Side-chain swaps in a nanobody against a bacterial YdhG-like domain-containing protein

Target sequence: MNANPDSVVEQVFTSYPVGIREPLLELRALIIEVAAATEGVGPLTETLKWGQPSYLTEQSKSGTTVRIDQFDEGHVAVLVNCQTTLIETARIAFPDLTYSKSRAIVLPTSDELPRDELGLFIAMALTYKLRK

Starting nanobody: DVQLQASGGGSVQAGGSLRLSCVASQNMKDIPFMGWYRQVPGSQRERVALIGRGLVLQAGSVEGRFTISRDNAKNSIYLQMNNLKPEDSAVYYCRAIYGRTYWGQGTQVTVSS

A model of the two together, with the target as the first chain:
Amino acid sequence: MNANPDSVVEQVFTSYPVGIREPLLELRALIIEVAAATEGVGPLTETLKWGQPSYLTEQSKSGTTVRIDQFDEGHVAVLVNCQTTLIETARIAFPDLTYSKSRAIVLPTSDELPRDELGLFIAMALTYKLRK
Amino acid sequence: DVQLQASGGGSVQAGGSLRLSCVASQNMKDIPFMGWYRQVPGSQRERVALIGRGLVLQAGSVEGRFTISRDNAKNSIYLQMNNLKPEDSAVYYCRAIYGRTYWGQGTQVTVSS
Repeated sequence: MNANPDSVVEQVFTSYPVGIREPLLELRALIIEVAAATEGVGPLTETLKWGQPSYLTEQSKSGTTVRIDQFDEGHVAVLVNCQTTLIETARIAFPDLTYSKSRAIVLPTSDELPRDELGLFIAMALTYKLRK
Repeated sequence: DVQLQASGGGSVQAGGSLRLSCVASQNMKDIPFMGWYRQVPGSQRERVALIGRGLVLQAGSVEGRFTISRDNAKNSIYLQMNNLKPEDSAVYYCRAIYGRTYWGQGTQVTVSS
């Protein structure tokens, strides 16, 4: 997967406010990094779902879709299908993070991203269907 | 229900090493997260290390000294503890997060100065 500056997804990244765009690009880079480091995930497909940058395990079918977006003026989010157990599990594993219902991890743009915790969460999401 | 059996604790002098083991009753590749926690009397359990599918999170206080690993064929996780210090003395607990939290029995680690 690579960035194409003329792509529809790149245009969405460019449209975010400055303070939101940089953390979202960091999240994108982390998702790509985790996918490469996690056995069974393979290449990701980057697309838009509901206008949100979205990362699919279309070839391997190893996981569920991970989405990222602005949450509000001071926060970004990592979003997953609310029907999964991902957020429920994350609340137990990482109780100090902030969540929205059963679908999102909510992250302040004023702080450095908690990359280790997010990496573990993303790996769980991208391998969600490899469980028996 | 996940049943967890922790072992490998003991007494050692500062600078020494111990290896903790934890065996799970469930097929471990179905368990999203497993980890090691420790507790001294009067304190809450603190996370020492957590392992998922190939990625690891460690407490800063044990960075470079402790290594968590998993062996799916043996349904086990391990904590290799090197260069032990008296402040590492605690009861160590294995944890699995699989729909809810499961804890193993503690194993005591005592480090003498």

The site was mostly helical, with target Phe94, Leu120, Ala123 and Met124 forming a hydrophobic patch bordered by charged residues. All three of the nanobody's binding loops (CDRs) touched the target. Every structure and effect described here was computed by a predictive model, not measured. Numbering runs sequentially along each chain, without an antibody scheme. Each step swapped binder residues in the baseline, the best design so far.

Step 1 combined L57W/G99N. Leu57 in CDR2 lay against target Asp116, Glu117 and Leu120, while Gly99 in CDR3 grazed Glu88 and Ile92. The variant ranked far lower and could not be placed reliably. Either larger side chain may have crowded the interface.

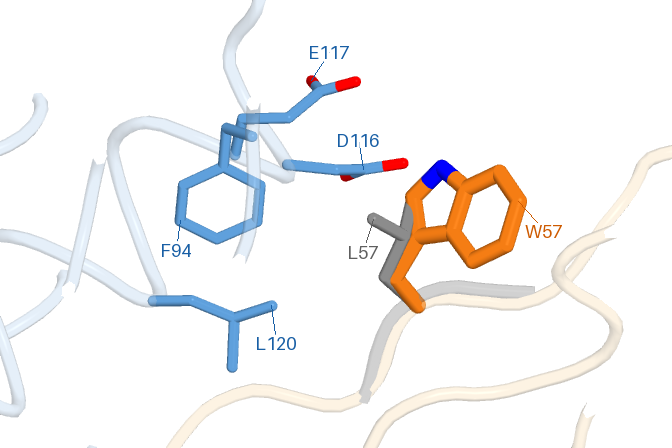
L57W overlaid on the earlier pose, with the old side chain gray, the new one orange, and target Phe94, Asp116, Glu117 and Leu120 blue. Only one of the repeated predictions is pictured each time, with dashes for its possible hydrogen bonds; the discussion ignores those that don't recur across predictions.

Step 2, R53V/I97Y, replaced Arg53, which rested on target Thr127, and Ile97, which met target Ile92 and Ala93. Predicted affinity fell sharply. No dependable pose emerged to show which swap was responsible.

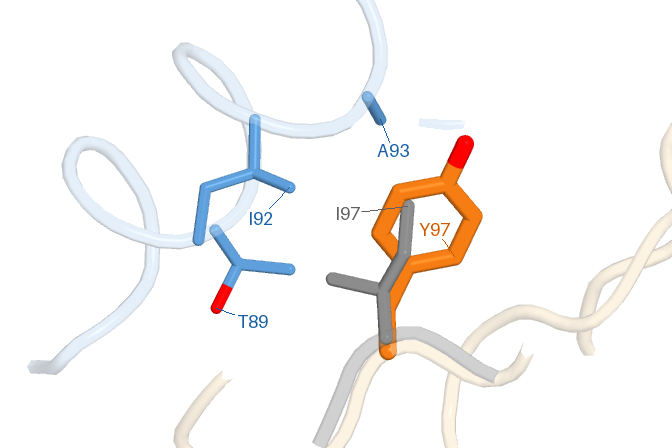
I97Y overlaid on the earlier pose, beside target Thr89, Ile92 and Ala93.

Step 3 was F33P/V56P. Phe33 in CDR1 covered target Thr89, Ala93, Phe94, Leu120 and Met124, and binder Val56 brushed Leu120. The calculation strongly disfavored the pair and left its placement uncertain. Losing the aromatic ring, or constraining the backbone with prolines, could explain this.

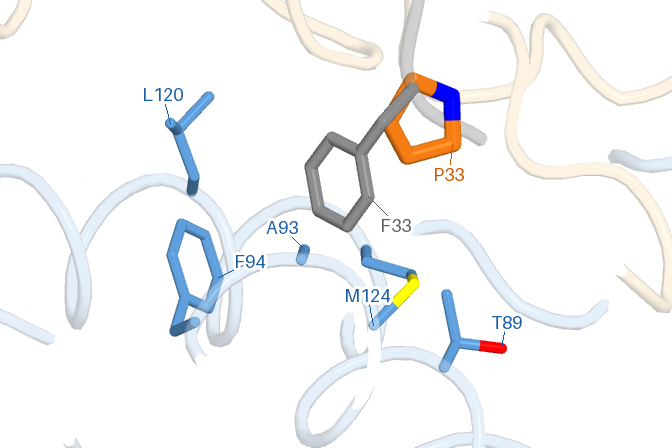
F33P overlaid on the earlier pose, among target Thr89, Ala93, Phe94, Leu120 and Met124.

In step 4, D30N/G52N changed Asp30, hydrogen-bonded to the backbone of target Lys132, and Gly52, just within reach of target Leu120. It ranked much lower. Without a trustworthy pose, the lost charge and the added polar group both remained suspects.

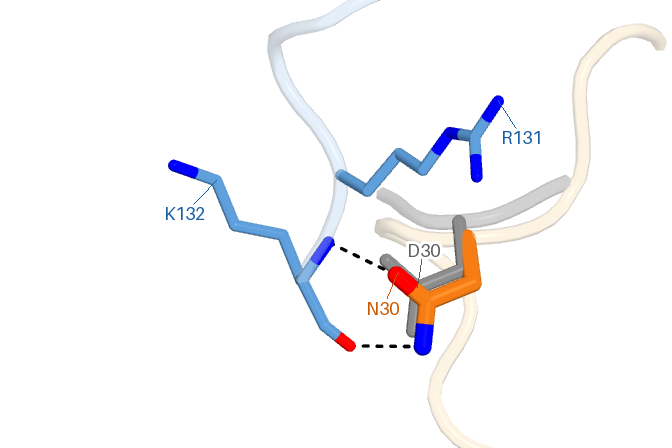
D30N beside target Arg131 and Lys132.

Step 5, R53S/I97N, put small polar groups where the binder had touched target Thr127, Ile92 and Ala93. Predicted affinity decreased greatly, and no clear pose formed. Asparagine may have suited those last two nonpolar residues poorly, though it was not tested alone.

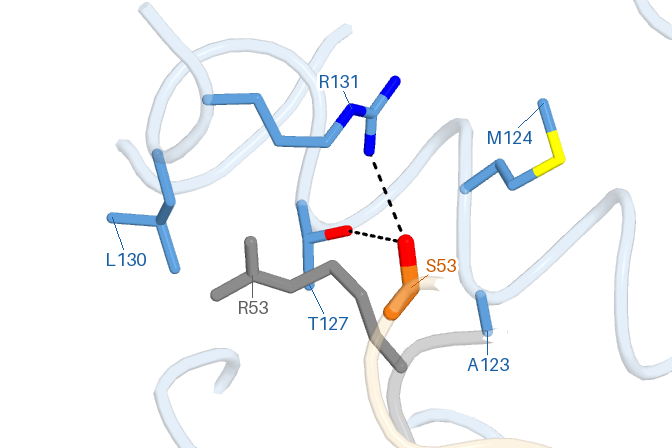
R53S near target Thr127, Leu130 and Arg131.

Step 6, G54N/Y98E, altered a CDR2 and a CDR3 residue that both lacked steady target contacts. This design ranked far higher and became the baseline. Asn54 hydrogen-bonded to the backbone of target Ala37, while Glu98 skimmed target Thr85 and Thr89. Binder Arg53 also bonded to the backbone of target Glu39, and Ile97 reached target Thr89. New polar anchors may have steadied the loops, but this step could not divide the credit.

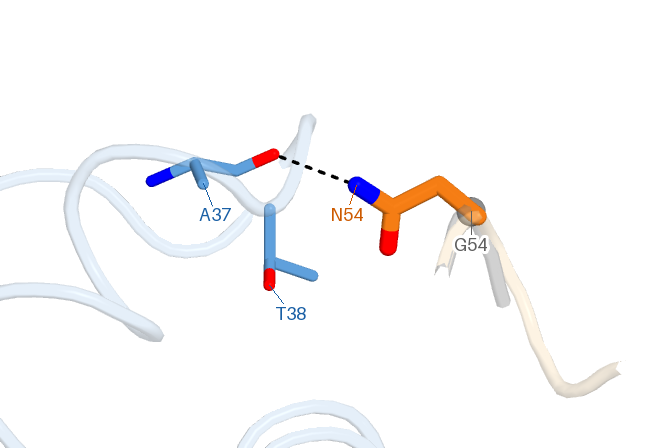
G54N beside target Ala37 and Thr38.

Step 7 made I97Y alone, where isoleucine sat against target Thr89, Ile92 and Ala93. The swap was heavily disfavored. The nanobody took a different pose, with Tyr97 on target Glu112, Leu113 and Pro114, suggesting that this baseline could not easily fit the ring at the original spot.

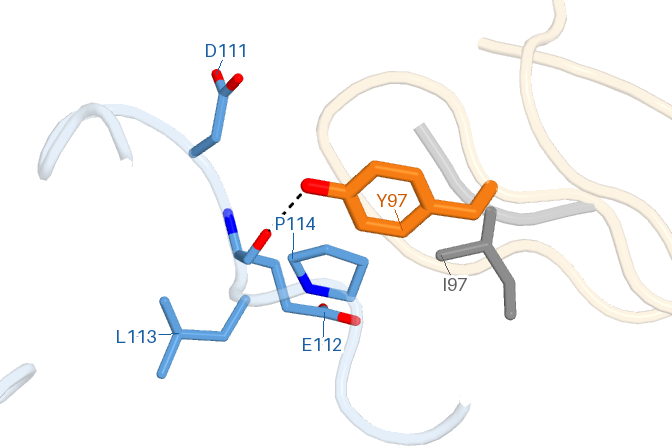
I97Y near target Glu112, Leu113 and Pro114, with the old binder overlaid on the new pose.

Step 8, N54L, replaced the amide bonded to target Ala37 with a hydrocarbon of similar size. Predicted affinity dropped steeply. Leu54 leaned on target Thr127 instead, and binder Asp30 let go of target Lys132. Leucine's side chain cannot hydrogen-bond, so the polar link probably mattered.

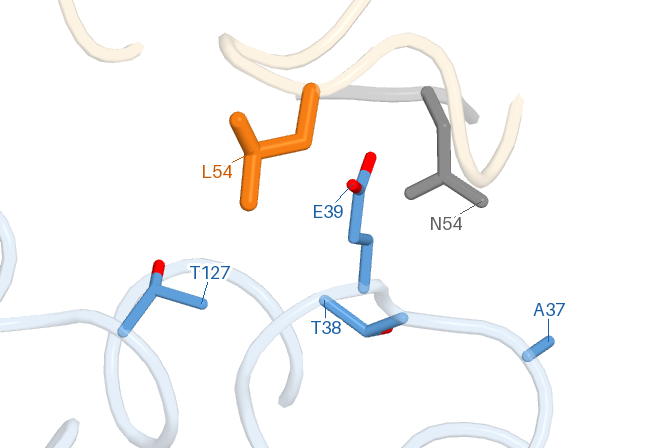
N54L with target Ala37, Thr38, Glu39 and Thr127.

Step 9, E98K, reversed the charge of a residue in only light contact with target Thr85 and Thr89. It ranked far lower. Lys98 found no steady partner, and target Thr89 lost both its packing with binder Ile97 and a hydrogen bond with the Gly99 backbone. Glutamate may have helped position CDR3.

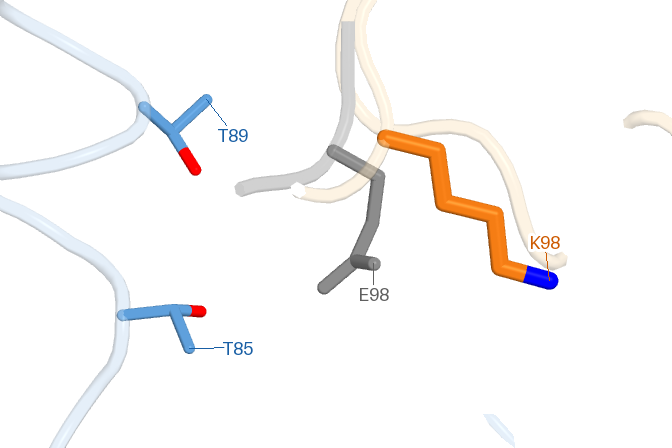
E98K near target Thr85 and Thr89.

Step 10, F33N/T101S, changed the ring on the hydrophobic patch and a threonine that grazed target Ile92. A large decrease in predicted affinity followed. The pose shifted, Asn33 kept only target Leu120, and Ser101 had no steady contact. A small amide was probably a poor substitute for the broad ring.

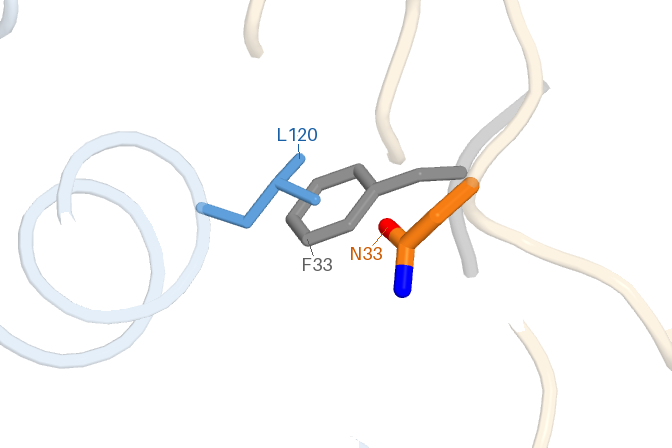
F33N beside target Leu120, with the old binder overlaid on the new pose.

Step 11 was L55F/E98Q. Leu55 lay on target Gly119 and Leu120, and Glu98 still skimmed target Thr85 and Thr89. The pair was strongly disfavored. Phe55 reached target Val34, Ala37, Leu120 and Ala123, but Gln98 had no steady contact and Arg53 lost its bond to target Glu39. The ring may have displaced CDR2, or the missing negative charge may have mattered, as step 9 suggested.

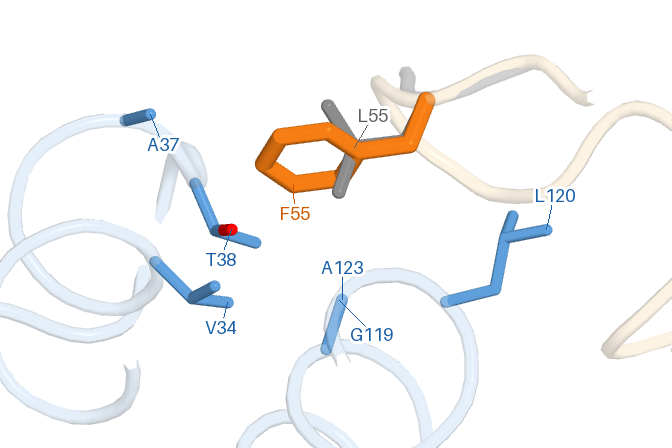
L55F among target Val34, Ala37, Leu120 and Ala123.

Step 12 was G52V/L57M. Gly52 scarcely reached target Leu120, while Leu57 contacted target Phe94, Asp116, Glu117 and Leu120. Predicted affinity increased, and both swaps entered the baseline. Val52 nestled against target Leu120, Ala123 and Met124, Met57 kept Asp116 and Leu120, and binder Arg47 gained a salt bridge to target Glu117. Valine plausibly filled a hydrophobic gap, although methionine's share was unknown.

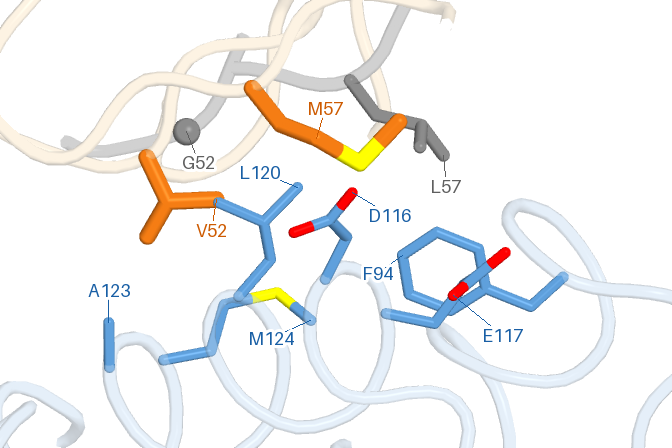
G52V and L57M with target Phe94, Asp116, Glu117, Leu120, Ala123 and Met124.

In step 13, L50I/R95W replaced Leu50, lying on target Phe94 and Leu120, and Arg95, hydrogen-bonded to the backbone of target Ile92. The result ranked much lower. Ile50 retained only Leu120, and Trp95 merely brushed target Ala93. The lost bond, the altered branching at position 50, or both could have been responsible.

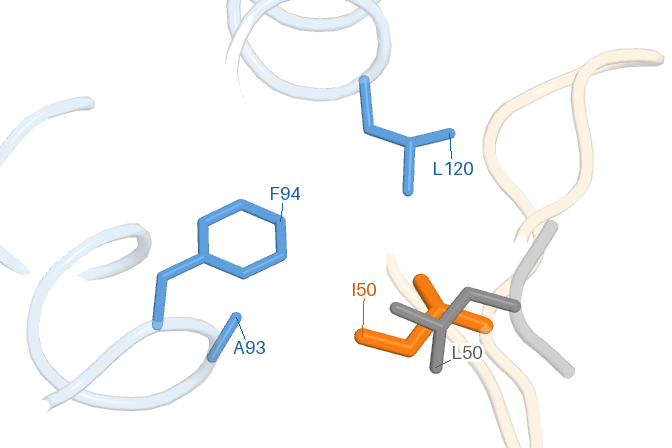
L50I beside target Ala93, Phe94 and Leu120.

Step 14 made R53V alone, where arginine now rested on target Thr127 and Leu130. The calculation favored it, and it joined the baseline. Val53 touched target Thr38 and Thr127, whose methyl groups may suit a compact nonpolar neighbor. The same swap had fared badly in step 2, but with I97Y and on a different baseline.

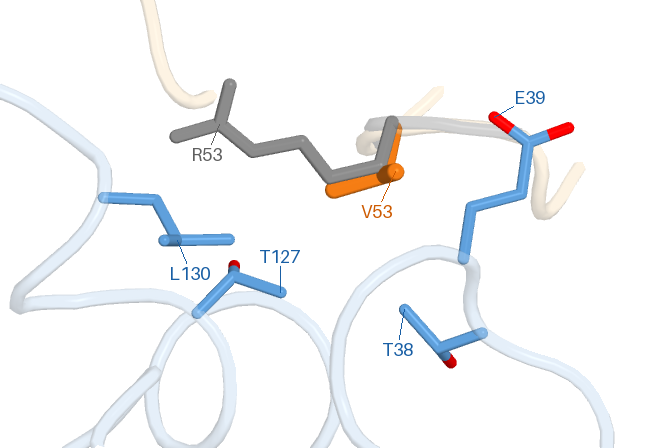
R53V with target Thr38, Glu39, Thr127 and Leu130.

Step 15, I31V/F33W, changed Ile31, which grazed target Arg131, and Phe33, by now on target Ala93 and Phe94. It ranked lower. Val31 had no steady contact, while Trp33 added target Leu120 and Met124. This broader contact did not explain the decline.

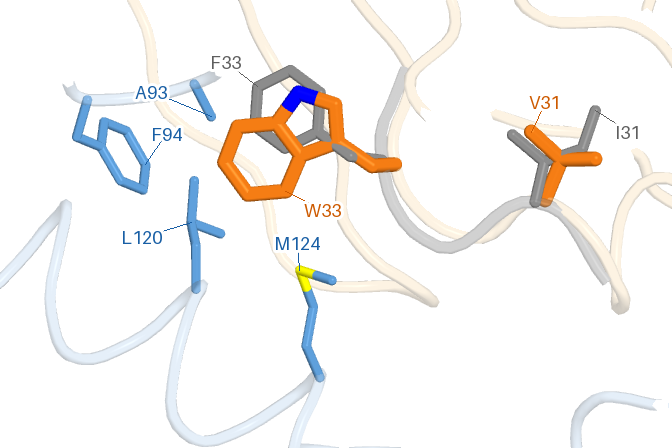
I31V and F33W with target Ala93, Phe94, Leu120 and Met124.

Step 16 was D30I/I97Y. Asp30 held target Lys132, and Ile97 lay on target Thr89, Ile92 and Ala93. Predicted affinity was essentially unchanged, so the baseline stood. Ile30 lost the backbone hydrogen bond, while Tyr97 made one to target Glu88 and stayed against Thr89 and Ile92. Gain and loss may have cancelled, and tolerance of tyrosine apparently depended on the surrounding sequence.

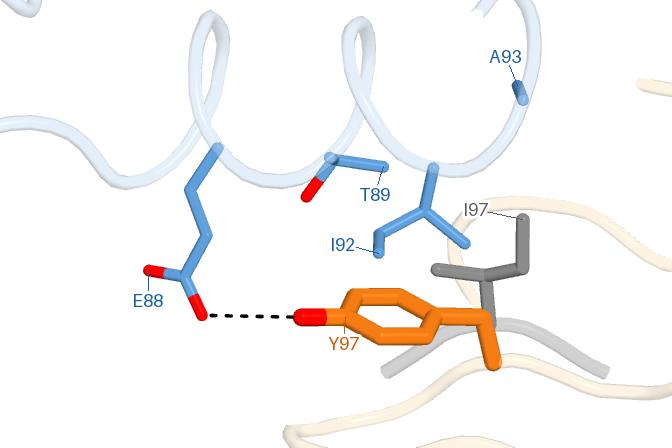
I97Y beside target Glu88, Thr89, Ile92 and Ala93.

Step 17, Q58Y, changed a CDR2 residue with no steady target partner. It ranked about level and was not kept. Tyrosine found no partner either, which probably explained the indifference.

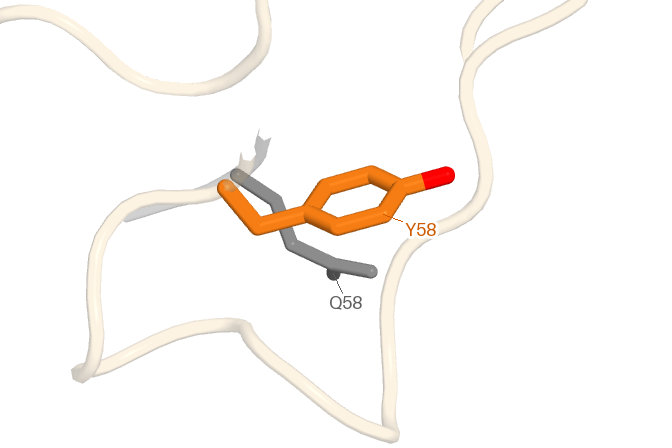
Q58Y, with no target residue near enough to draw.

The best design came from step 14, carried G52V/R53V/G54N/L57M/Y98E, and ranked far higher than the start.

Final nanobody: DVQLQASGGGSVQAGGSLRLSCVASQNMKDIPFMGWYRQVPGSQRERVALIVVNLVMQAGSVEGRFTISRDNAKNSIYLQMNNLKPEDSAVYYCRAIEGRTYWGQGTQVTVSS

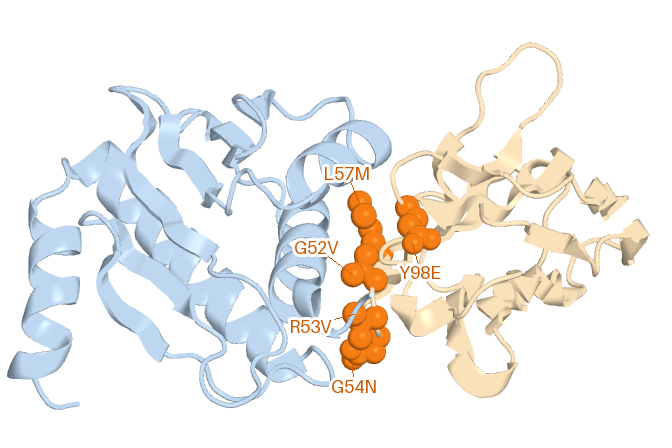
The final complex, with the target pale blue, the binder pale orange and the changed side chains as orange spheres.

Overall, the predictions favored moderately sized hydrophobic side chains on the target's helices, edged by polar anchors. In CDR2, that meant Leu50, Val52 and Met57 around target Leu120, Val53 and Leu55 against target Thr38, and Asn54 bonding to the backbone of target Ala37 and Glu39. Binder Pro32 met target Met124 and Arg131, while Phe33 and Ile97 lay around target Ala93. Binder Arg47 and Arg95 supplied further polar links, and glutamate was preferred at position 98 despite its faint contact.

The clearest things to avoid were leucine at binder position 54 and lysine at 98, with tyrosine at 97 a risk that depended on context. Every variant replacing Phe33 or Arg95 was also disfavored, though always alongside a second swap. Variants with larger rings at 33 or 55 touched more of the target at those positions yet ranked lower, so added contact alone was a poor guide to predicted affinity.